# Substitutions in a minibinder against a DUF1492 domain-containing protein

The target is a DUF1492 domain-containing protein from Bacilli.

Target sequence: MEAKEYLKQTDGLQHHIDLLKIEVEQLQLQSQSVQGVEYGERISSPNRNTEAPFVRCLLRKQAVEEQIKREEEYLSSLKLDISDAIDKLDSVDERILLRARYINSSSWDEIANQLNYSLRSTHRIHAQALQHFVIPK

Starting binder sequence: SEIEMYEAELEELRREMRAARRWYRALMREIREEYAPKLPPPLLERLRRFVLRTFERIYNKKKKEYDQVRELRRQAEREARAAQ

Modelled complex:
């Protein structure tokens, strides 16, 4: 596994979390369509056609929310591992750049401004940082 | 080389923008087929807007970076020609 592939894992996890959040929104709106009001008041009265679809919708929504929580916890753990690996770089500029890019999800413009370098120099420092980066075990 | 670095970045950004368009189209198809029959029009529009905003945030960030790196590549190409 190359350094860039390792560092980009945070982007992949965040993207999947974003998709799960879309699914939560889909389920939330579906539950509102079935009930139209406060769903909690009807949980204790199971019956009829509308209550079974409503309960299934809420149970699935809860399951997706739990998956989001697990993936966010994993993402936080991965960011800690990446942070520790970044701290092993000798260059201050390289540490700042990799943290801003792969932990804080900054654009290249934002990183160039933070480093007070041109966009071109920022990309050069990025290439150097990737060469020096050591993937943790 | 610097030009090769930019070319690799541009290809990666193109791939990521295509992937974003694919998942956006897949979600909009799902909304049309699974949710449009079930949701009142105001809620359907809210769902479509939520998906669109998520897509635009991801896609526009990558597109802006693509345009910037493309300009950097053109700059490096001009300098290489001037050095000949």
């Amino acid at each position: 596994m190359e350094a860039k592939e390792y560092l980009k894992q945070t982007d992949g996890l965040q993207h999947h979390i974003d998709l799960l959040k879309i699914e939560v929104e889909q389920l939330q709106l579906q539950s509102q369509s079935v009930q139209g009001v406060e769903y909690g008041e009807r949980i204790s009265s199971p019956n009829r056609n509308t209550e079974a679809p409503f309960v299934r919708c809420l149970l699935r929504k809860q399951a997706v929310e739990e998956q989001i929580k697990r993936e966010e916890e994993y993402l936080s753990s991965l960011k800690l591992d990446i942070s520790d690996a970044i701290d092993k770089l000798d260059s201050v500029d390289e540490r700042i750049l990799l943290r801003a890019r792969y932990i804080n999800s900054s654009s290249w413009d934002e990183i160039a401004n933070q480093l007070n370098y041109s966009l071109r120099s920022t990309h050069r420092i990025h290439a150097q940082a990737l060469q020096h980066f050591v993937i943790p075990k | 080389s610097e030009i090769e670095m930019y070319e690799a970045e541009l290809e990666e950004l193109r791939r990521e923008m295509r992937a974003a368009r694919r998942w956006y189209r897949a979600l909009m198809r799902e909304i049309r087929e699974e949710y449009a029959p079930k949701l009142p029009p105001p809620l359907l529009e809210r769902l479509r807007r939520f998906v669109l905003r998520t897509f635009e945030r991801i896609y526009n960030k990558k597109k802006k970076e693509y345009d910037q790196v493309r300009e950097l590549r053109r700059q490096a190409e001009r300098e290489a020609r001037a050095a000949q």

All complexes are modeled, and all binding outcomes are predicted from them rather than measured.

## Leu43Ile and Arg57Trp

The first variant has isoleucine in place of Leu43, which touches target Leu29, and tryptophan in place of Arg57, which pairs with target Asp18. The model predicts greatly impaired binding, so the starting binder remains the working design. Ile43 still meets Leu29, but Trp57 finds no stable partner, suggesting that the lost salt bridge contributes.

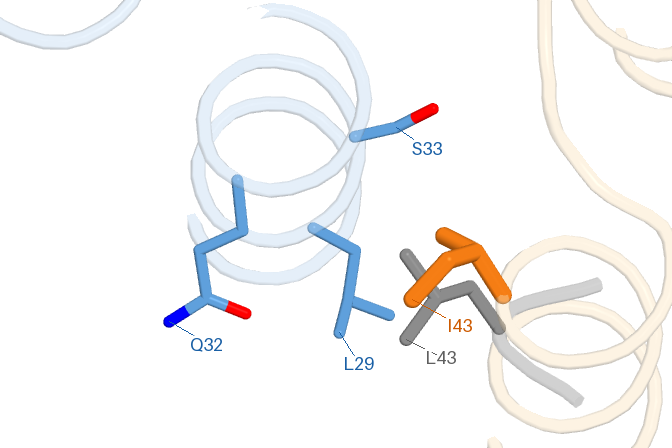
Leu43Ile near target Leu29, Gln32 and Ser33, with the old side chain gray, the new one orange and target residues blue. Only one of the repeated predictions is pictured each time, with dashes for its possible hydrogen bonds; only those that persist from model to model count as bonds in the text.

## Leu39Lys and Leu72Glu

Lysine in place of Leu39 and glutamate in place of Leu72 alter contacts with target Leu29 and with target Leu119, Arg120 and His123, respectively. The pair severely compromises predicted affinity. The binder cannot be placed reliably, perhaps because charged groups are costly to bury where leucines lay.

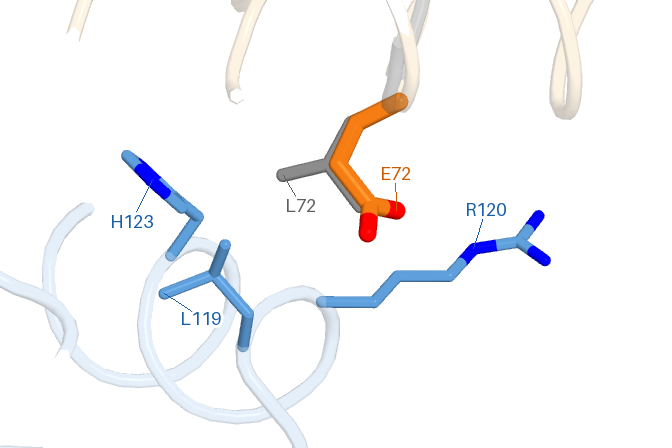
Leu72Glu, overlaid on the working design's pose, with target Leu119, Arg120 and His123.

## Glu12Tyr and Gln68Arg

This variant has tyrosine in place of Glu12, which pairs with target Lys4 and Lys8, and arginine in place of Gln68, which contacts target Asp109 and Leu119. So edited, the binder is expected to bind less strongly. Tyr12 hydrogen-bonds to target Asp11 and Arg68 pairs with Asp109, probably too little to offset the salt bridges lost at binder positions 12, 16 and 64.

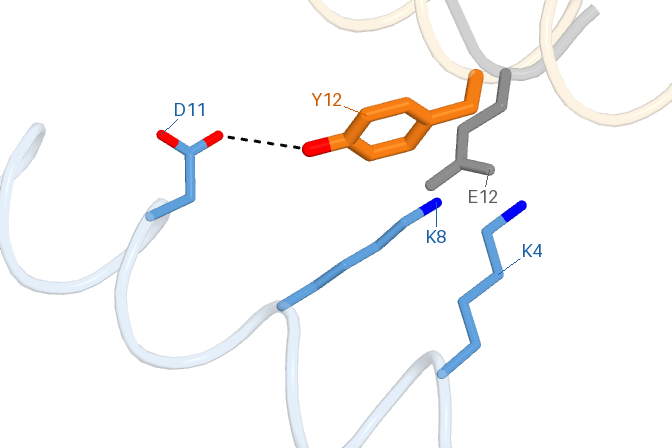
Glu12Tyr with target Lys4, Lys8 and Asp11.

## Arg57Lys and Glu79Lys

Lysine in place of both Arg57 and Glu79 changes the salt-bridge partners of target Asp18 and Arg120, respectively. This combination disfavors modeled binding. Lys57 keeps its bridge, whereas Lys79 brings positive charge near Arg120, a likely source of repulsion.

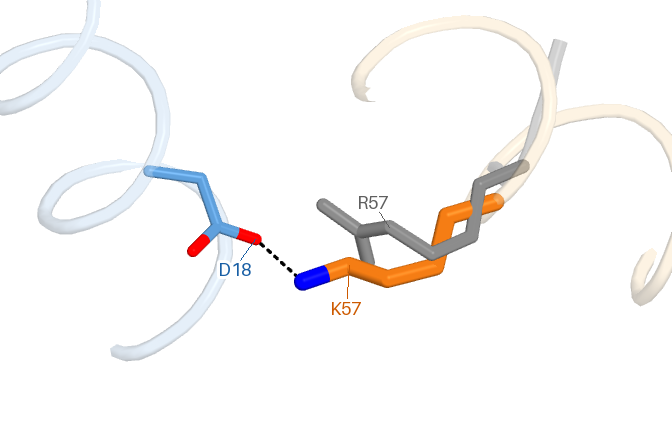
Arg57Lys with target Asp18.

## Leu43Val and Leu72Val

Valine stands in place of both Leu43, beside target Leu29, and Leu72, against target Leu119, Arg120 and His123. The model returns sharply impaired binding. Val43 retains its contact, but Val72 reaches only Arg120, so valine may be too short to span that patch.

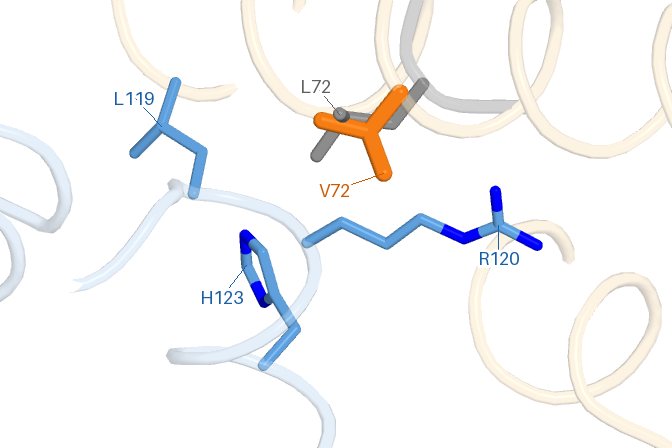
Leu72Val with target Leu119, Arg120 and His123.

## Glu30Lys and Glu65Asp

Lysine goes in place of Glu30, which grazes target Gln26, and aspartate in place of Glu65, which pairs with target Arg101 and touches Trp108. The substitutions boost predicted affinity, and both enter the working design.

Lys30 has no lasting contact. Asp65 keeps glutamate's interactions, adding contact with target Ser107 and a hydrogen bond to the Trp108 backbone, while binder Glu9 also engages Arg101 and Trp108. The shorter acid may fit more closely, though neither substitution is tested alone.

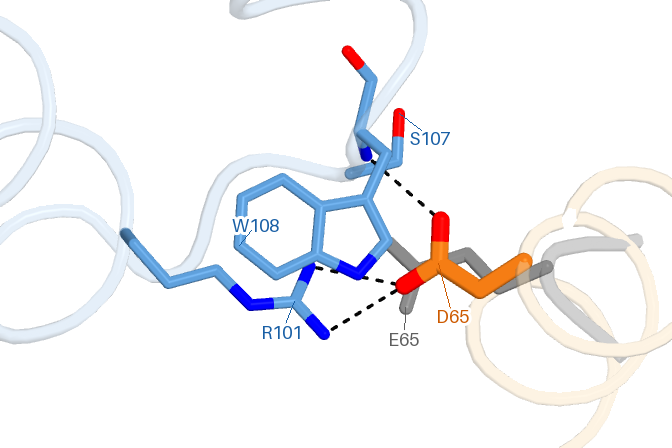
Glu65Asp with target Arg101, Ser107 and Trp108.

## Glu12Asp and Arg46Asn

This variant carries aspartate in place of Glu12, which bridges target Lys4 and Lys8, and asparagine in place of Arg46, which rests on target Leu29. It is predicted to bind about as strongly, and the working design is unchanged. Asp12 holds only Lys4 and Asn46 loses contact, suggesting some tolerance at both sites.

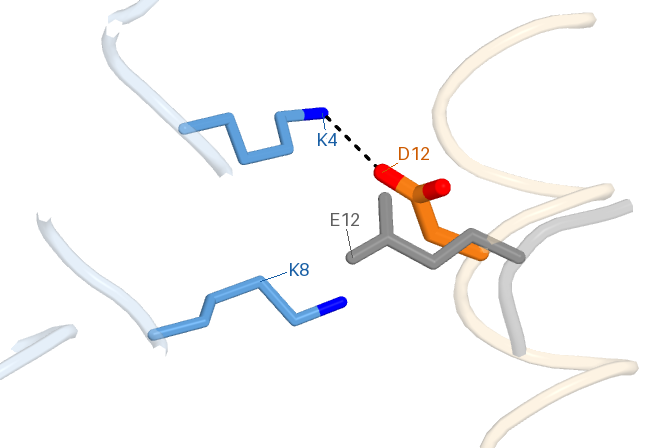
Glu12Asp with target Lys4 and Lys8.

## Lys64Asn and Asp65Val

Asparagine in place of Lys64 and valine in place of Asp65 change the charged partners of target Asp109 and Arg101, respectively. Together they strongly disfavor computed binding. Val65 touches only target Trp108. Both salt bridges vanish, as does the one from binder Glu9 to Arg101, which probably explains the decline.

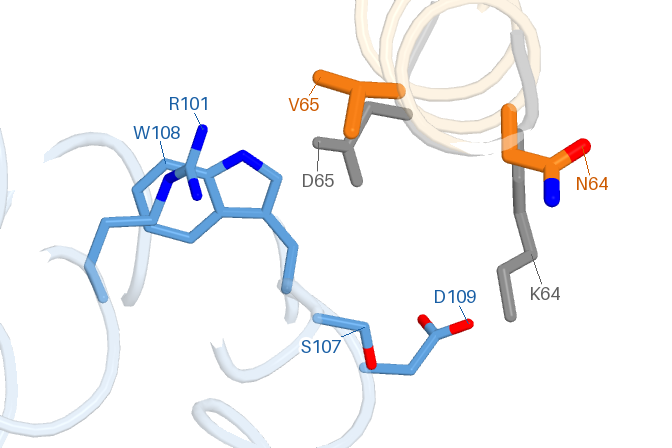
Asp65Val and Lys64Asn with target Arg101, Ser107, Trp108 and Asp109.

## Leu27Glu and Arg46Lys

Glutamate goes in place of Leu27, which lies against target Leu19 and Ile22, and lysine in place of Arg46, beside target Leu29. The model indicates impaired binding. Glu27 hydrogen-bonds to target Gln26, and Lys46 only brushes target Glu25. A charge may be poorly suited to the nonpolar patch facing position 27.

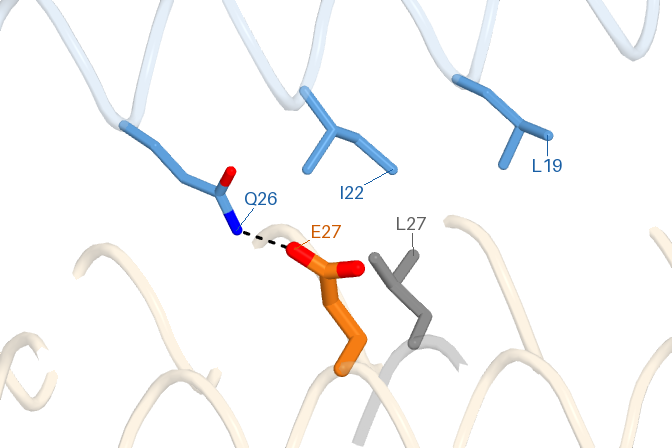
Leu27Glu with target Leu19, Ile22 and Gln26.

## Lys38Gln and Leu47Arg

Here glutamine is in place of Lys38, which touches target Gln30, and arginine in place of Leu47, which covers target Glu25, Gln26 and Leu29. The pair compromises predicted affinity. Gln38 hydrogen-bonds to Gln30, and Arg47 pairs with Glu25 but leaves Leu29. Lost packing, here and at the binder's loop, may outweigh the polar gains.

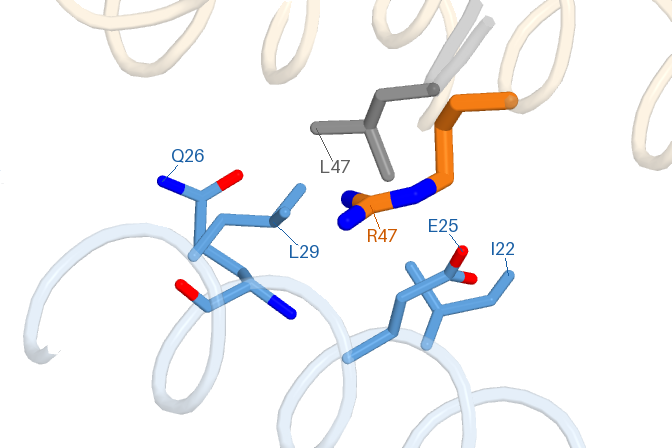
Leu47Arg with target Ile22, Glu25, Gln26 and Leu29.

## Tyr35Arg and Phe50Arg

Arginine stands in place of both Tyr35, against target Gln26, and Phe50, against target Ile22 and Glu25. This variant is expected to bind about as strongly and is not retained. Arg35 hydrogen-bonds to target Gln30. Arg50 preserves both contacts and adds a salt bridge to Glu25, plausibly compensating for the missing ring.

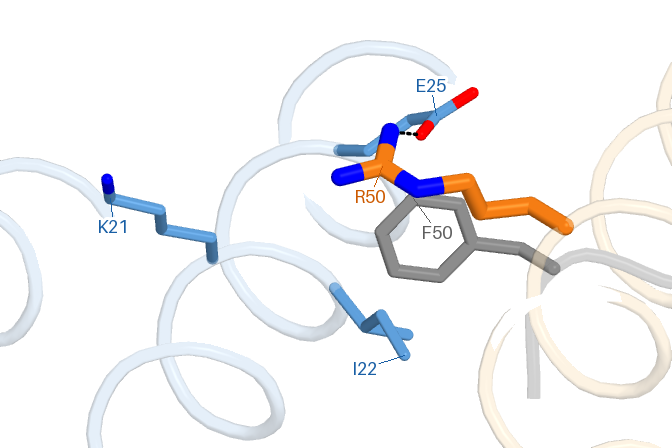
Phe50Arg with target Lys21, Ile22 and Glu25.

## Glu16Trp and Gln68Tyr

Tryptophan goes in place of Glu16, which pairs with target Lys8, and tyrosine in place of Gln68, which touches target Asp109 and Leu119. These changes heavily disfavor modeled binding. Trp16 lacks a stable partner, while Tyr68 contacts target Trp108, Leu119 and His123. Its bulk may disturb binder Met5 and Glu9, which both lose contacts.

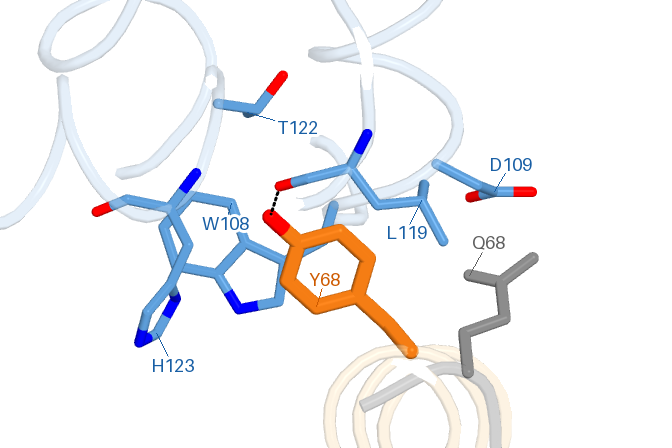
Gln68Tyr with target Trp108, Asp109, Leu119, Thr122 and His123.

## Glu9Trp and Glu79Asp

This variant has tryptophan in place of Glu9, which engages target Lys4, Arg101 and Trp108, and aspartate in place of Glu79, paired with target Arg120. The prediction is greatly impaired binding. Asp79 keeps its bridge. Trp9 lies against target Lys4, Trp108, His123 and His126, but this packing apparently cannot replace glutamate's salt bridges and hydrogen bond.

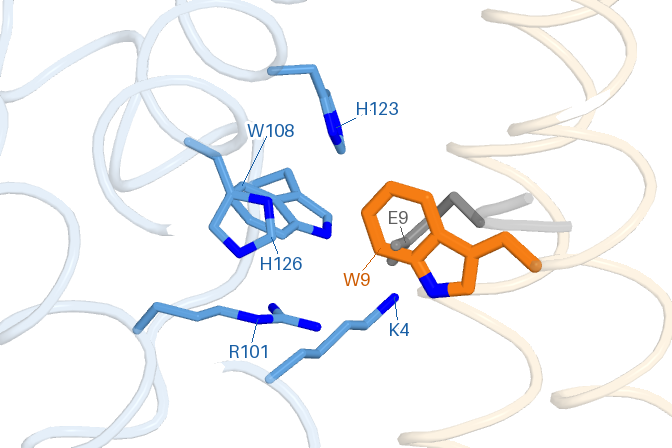
Glu9Trp with target Lys4, Arg101, Trp108, His123 and His126.

## Leu27Asn and Asp65Glu

Asparagine goes in place of Leu27, against target Leu19 and Ile22, and glutamate in place of Asp65, against target Arg101, Ser107 and Trp108. The pair severely compromises computed affinity. Asn27 only grazes Leu19, Glu65 loses Ser107 and the backbone hydrogen bond, and binder Glu9 loses its salt bridges. Either substitution could contribute.

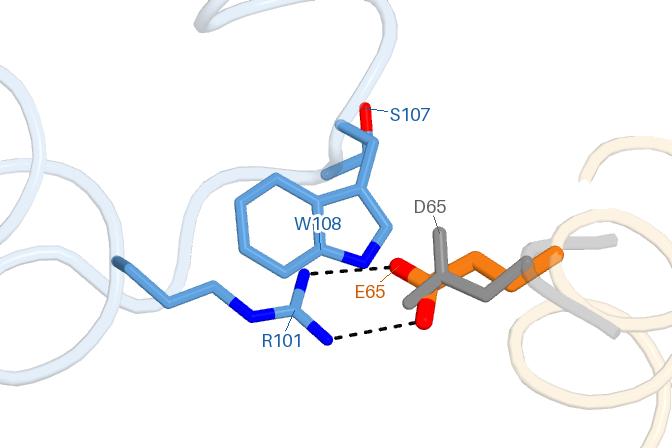
Asp65Glu with target Arg101, Ser107 and Trp108.

## Tyr35Leu and Asp65Glu

Glutamate in place of Asp65, the partner of target Arg101, now accompanies leucine in place of Tyr35, which touches target Gln26. The variant is predicted to bind about as strongly and is not adopted. Leu35 and Glu65 keep those partners. Glutamate thus seems tolerable at 65, pointing to Asn27 as the previous variant's main liability.

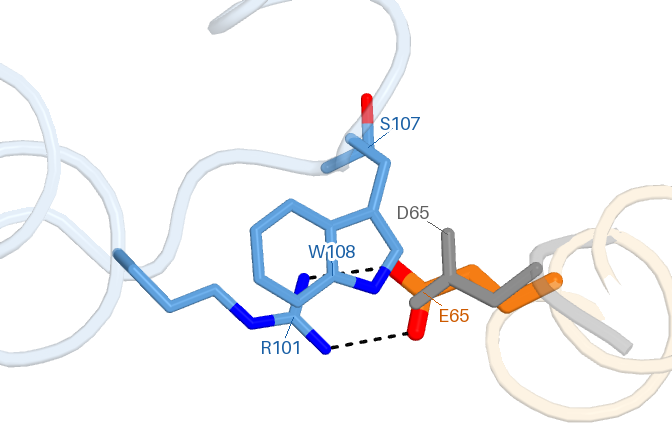
Asp65Glu with target Arg101, Ser107 and Trp108.

## Tyr6Trp and Gln68His

Tryptophan stands in place of Tyr6, beside target His123, and histidine in place of Gln68, beside target Asp109 and Leu119. The combination strongly disfavors predicted binding. Both new rings keep these neighbors, but binder Met5 and Glu9 lose contacts, possibly through crowding.

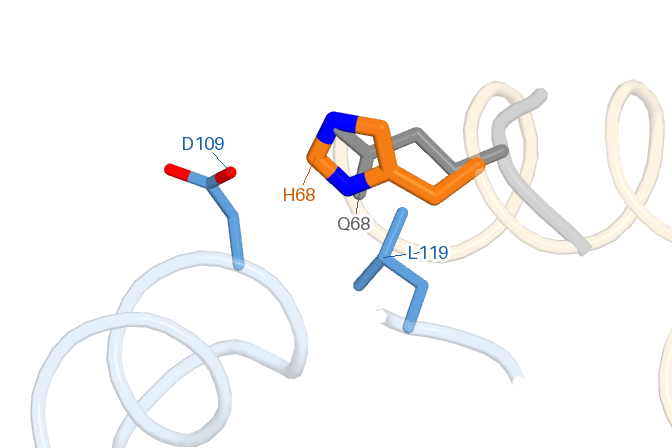
Gln68His with target Asp109 and Leu119.

## Tyr6Phe and Glu9Lys

Phenylalanine goes in place of Tyr6, against target His123, and lysine in place of Glu9, which bridges target Lys4 and Arg101. The model reports impaired binding. Phe6 keeps its contact, and Lys9 hydrogen-bonds to target His123 and His126. Losing the acid's salt bridges is the likelier cause.

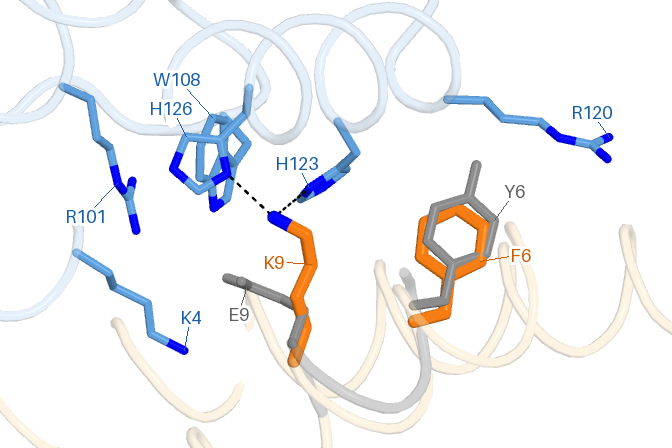
Glu9Lys and Tyr6Phe with target Lys4, Arg101, Trp108, Arg120, His123 and His126.

## Leu27Ala and Thr54Leu

This variant has alanine in place of Leu27, which touches target Leu19 and Ile22, and leucine in place of Thr54, which currently lacks a stable contact. The substitutions boost predicted affinity and join the working design.

Both new side chains only skim the target, but binder Trp23 gains packing against target His15 and Asp18 and a hydrogen bond to the His15 backbone. The pair may let this tryptophan settle onto the target helix, though their separate effects are unresolved.

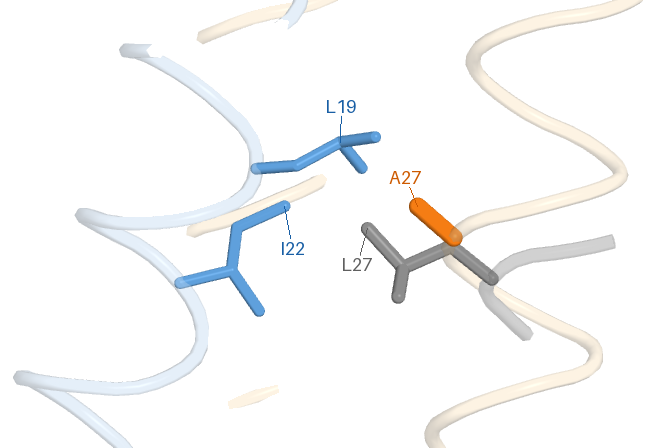
Leu27Ala with target Leu19 and Ile22.

## Leu39Phe and Val51Ala

Phenylalanine goes in place of Leu39, a loop residue touching target Leu29 and Gln30, and alanine in place of Val51, against target Ile22. So edited, the binder is expected to bind far less strongly. Phe39 trades Leu29 for target Gln26, and Ala51 scarcely reaches Ile22. Binder Lys38 and Pro40 also lose contacts, suggesting a looser fit around the loop.

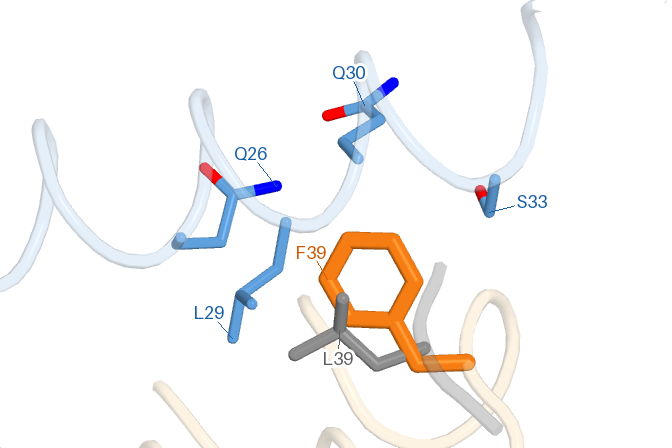
Leu39Phe with target Gln26, Leu29, Gln30 and Ser33.

## Glu30Lys, Glu65Asp, Leu27Ala and Thr54Leu together

The best design carries these four substitutions. Its interface is modeled with confidence, and its predicted binding is far better than the starting binder's.

Final binder sequence: SEIEMYEAELEELRREMRAARRWYRAAMRKIREEYAPKLPPPLLERLRRFVLRLFERIYNKKKKDYDQVRELRRQAEREARAAQ

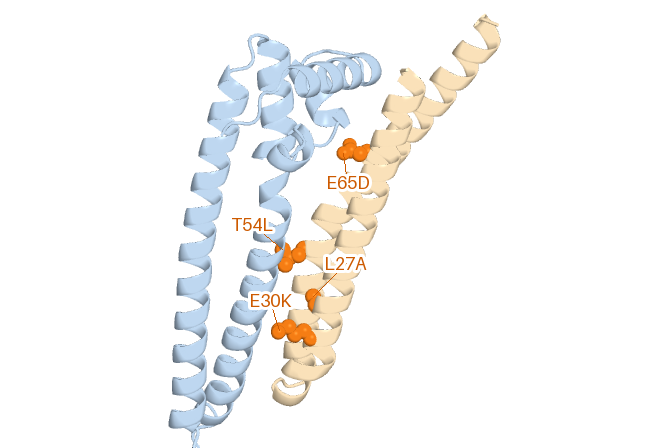
The final complex, with the target pale blue, the binder pale orange and side chains that differ from the start as orange spheres.

Because substitutions come in pairs, preferences at single positions are inferences. The predictions favor binder acids facing the target's basic residues: Glu9 against Lys4 and Arg101, aspartate or glutamate at 65 against Arg101, and supporting acids at 12, 16 and 79. They also favor leucines at binder positions 39, 43 and 47 around target Leu29, Val51 against target Ile22, and Leu72 against target Leu119 and Arg120. Binder Trp23 lies along the target helix from His15 to Ile22, apparently helped by a small residue at 27 together with Leu54.

Binder positions 35, 46 and 50 appear more tolerant. The predictions argue against polar residues at 27, rings at 68, a shorter or charged residue at 72, and positive charge at 9 or 79.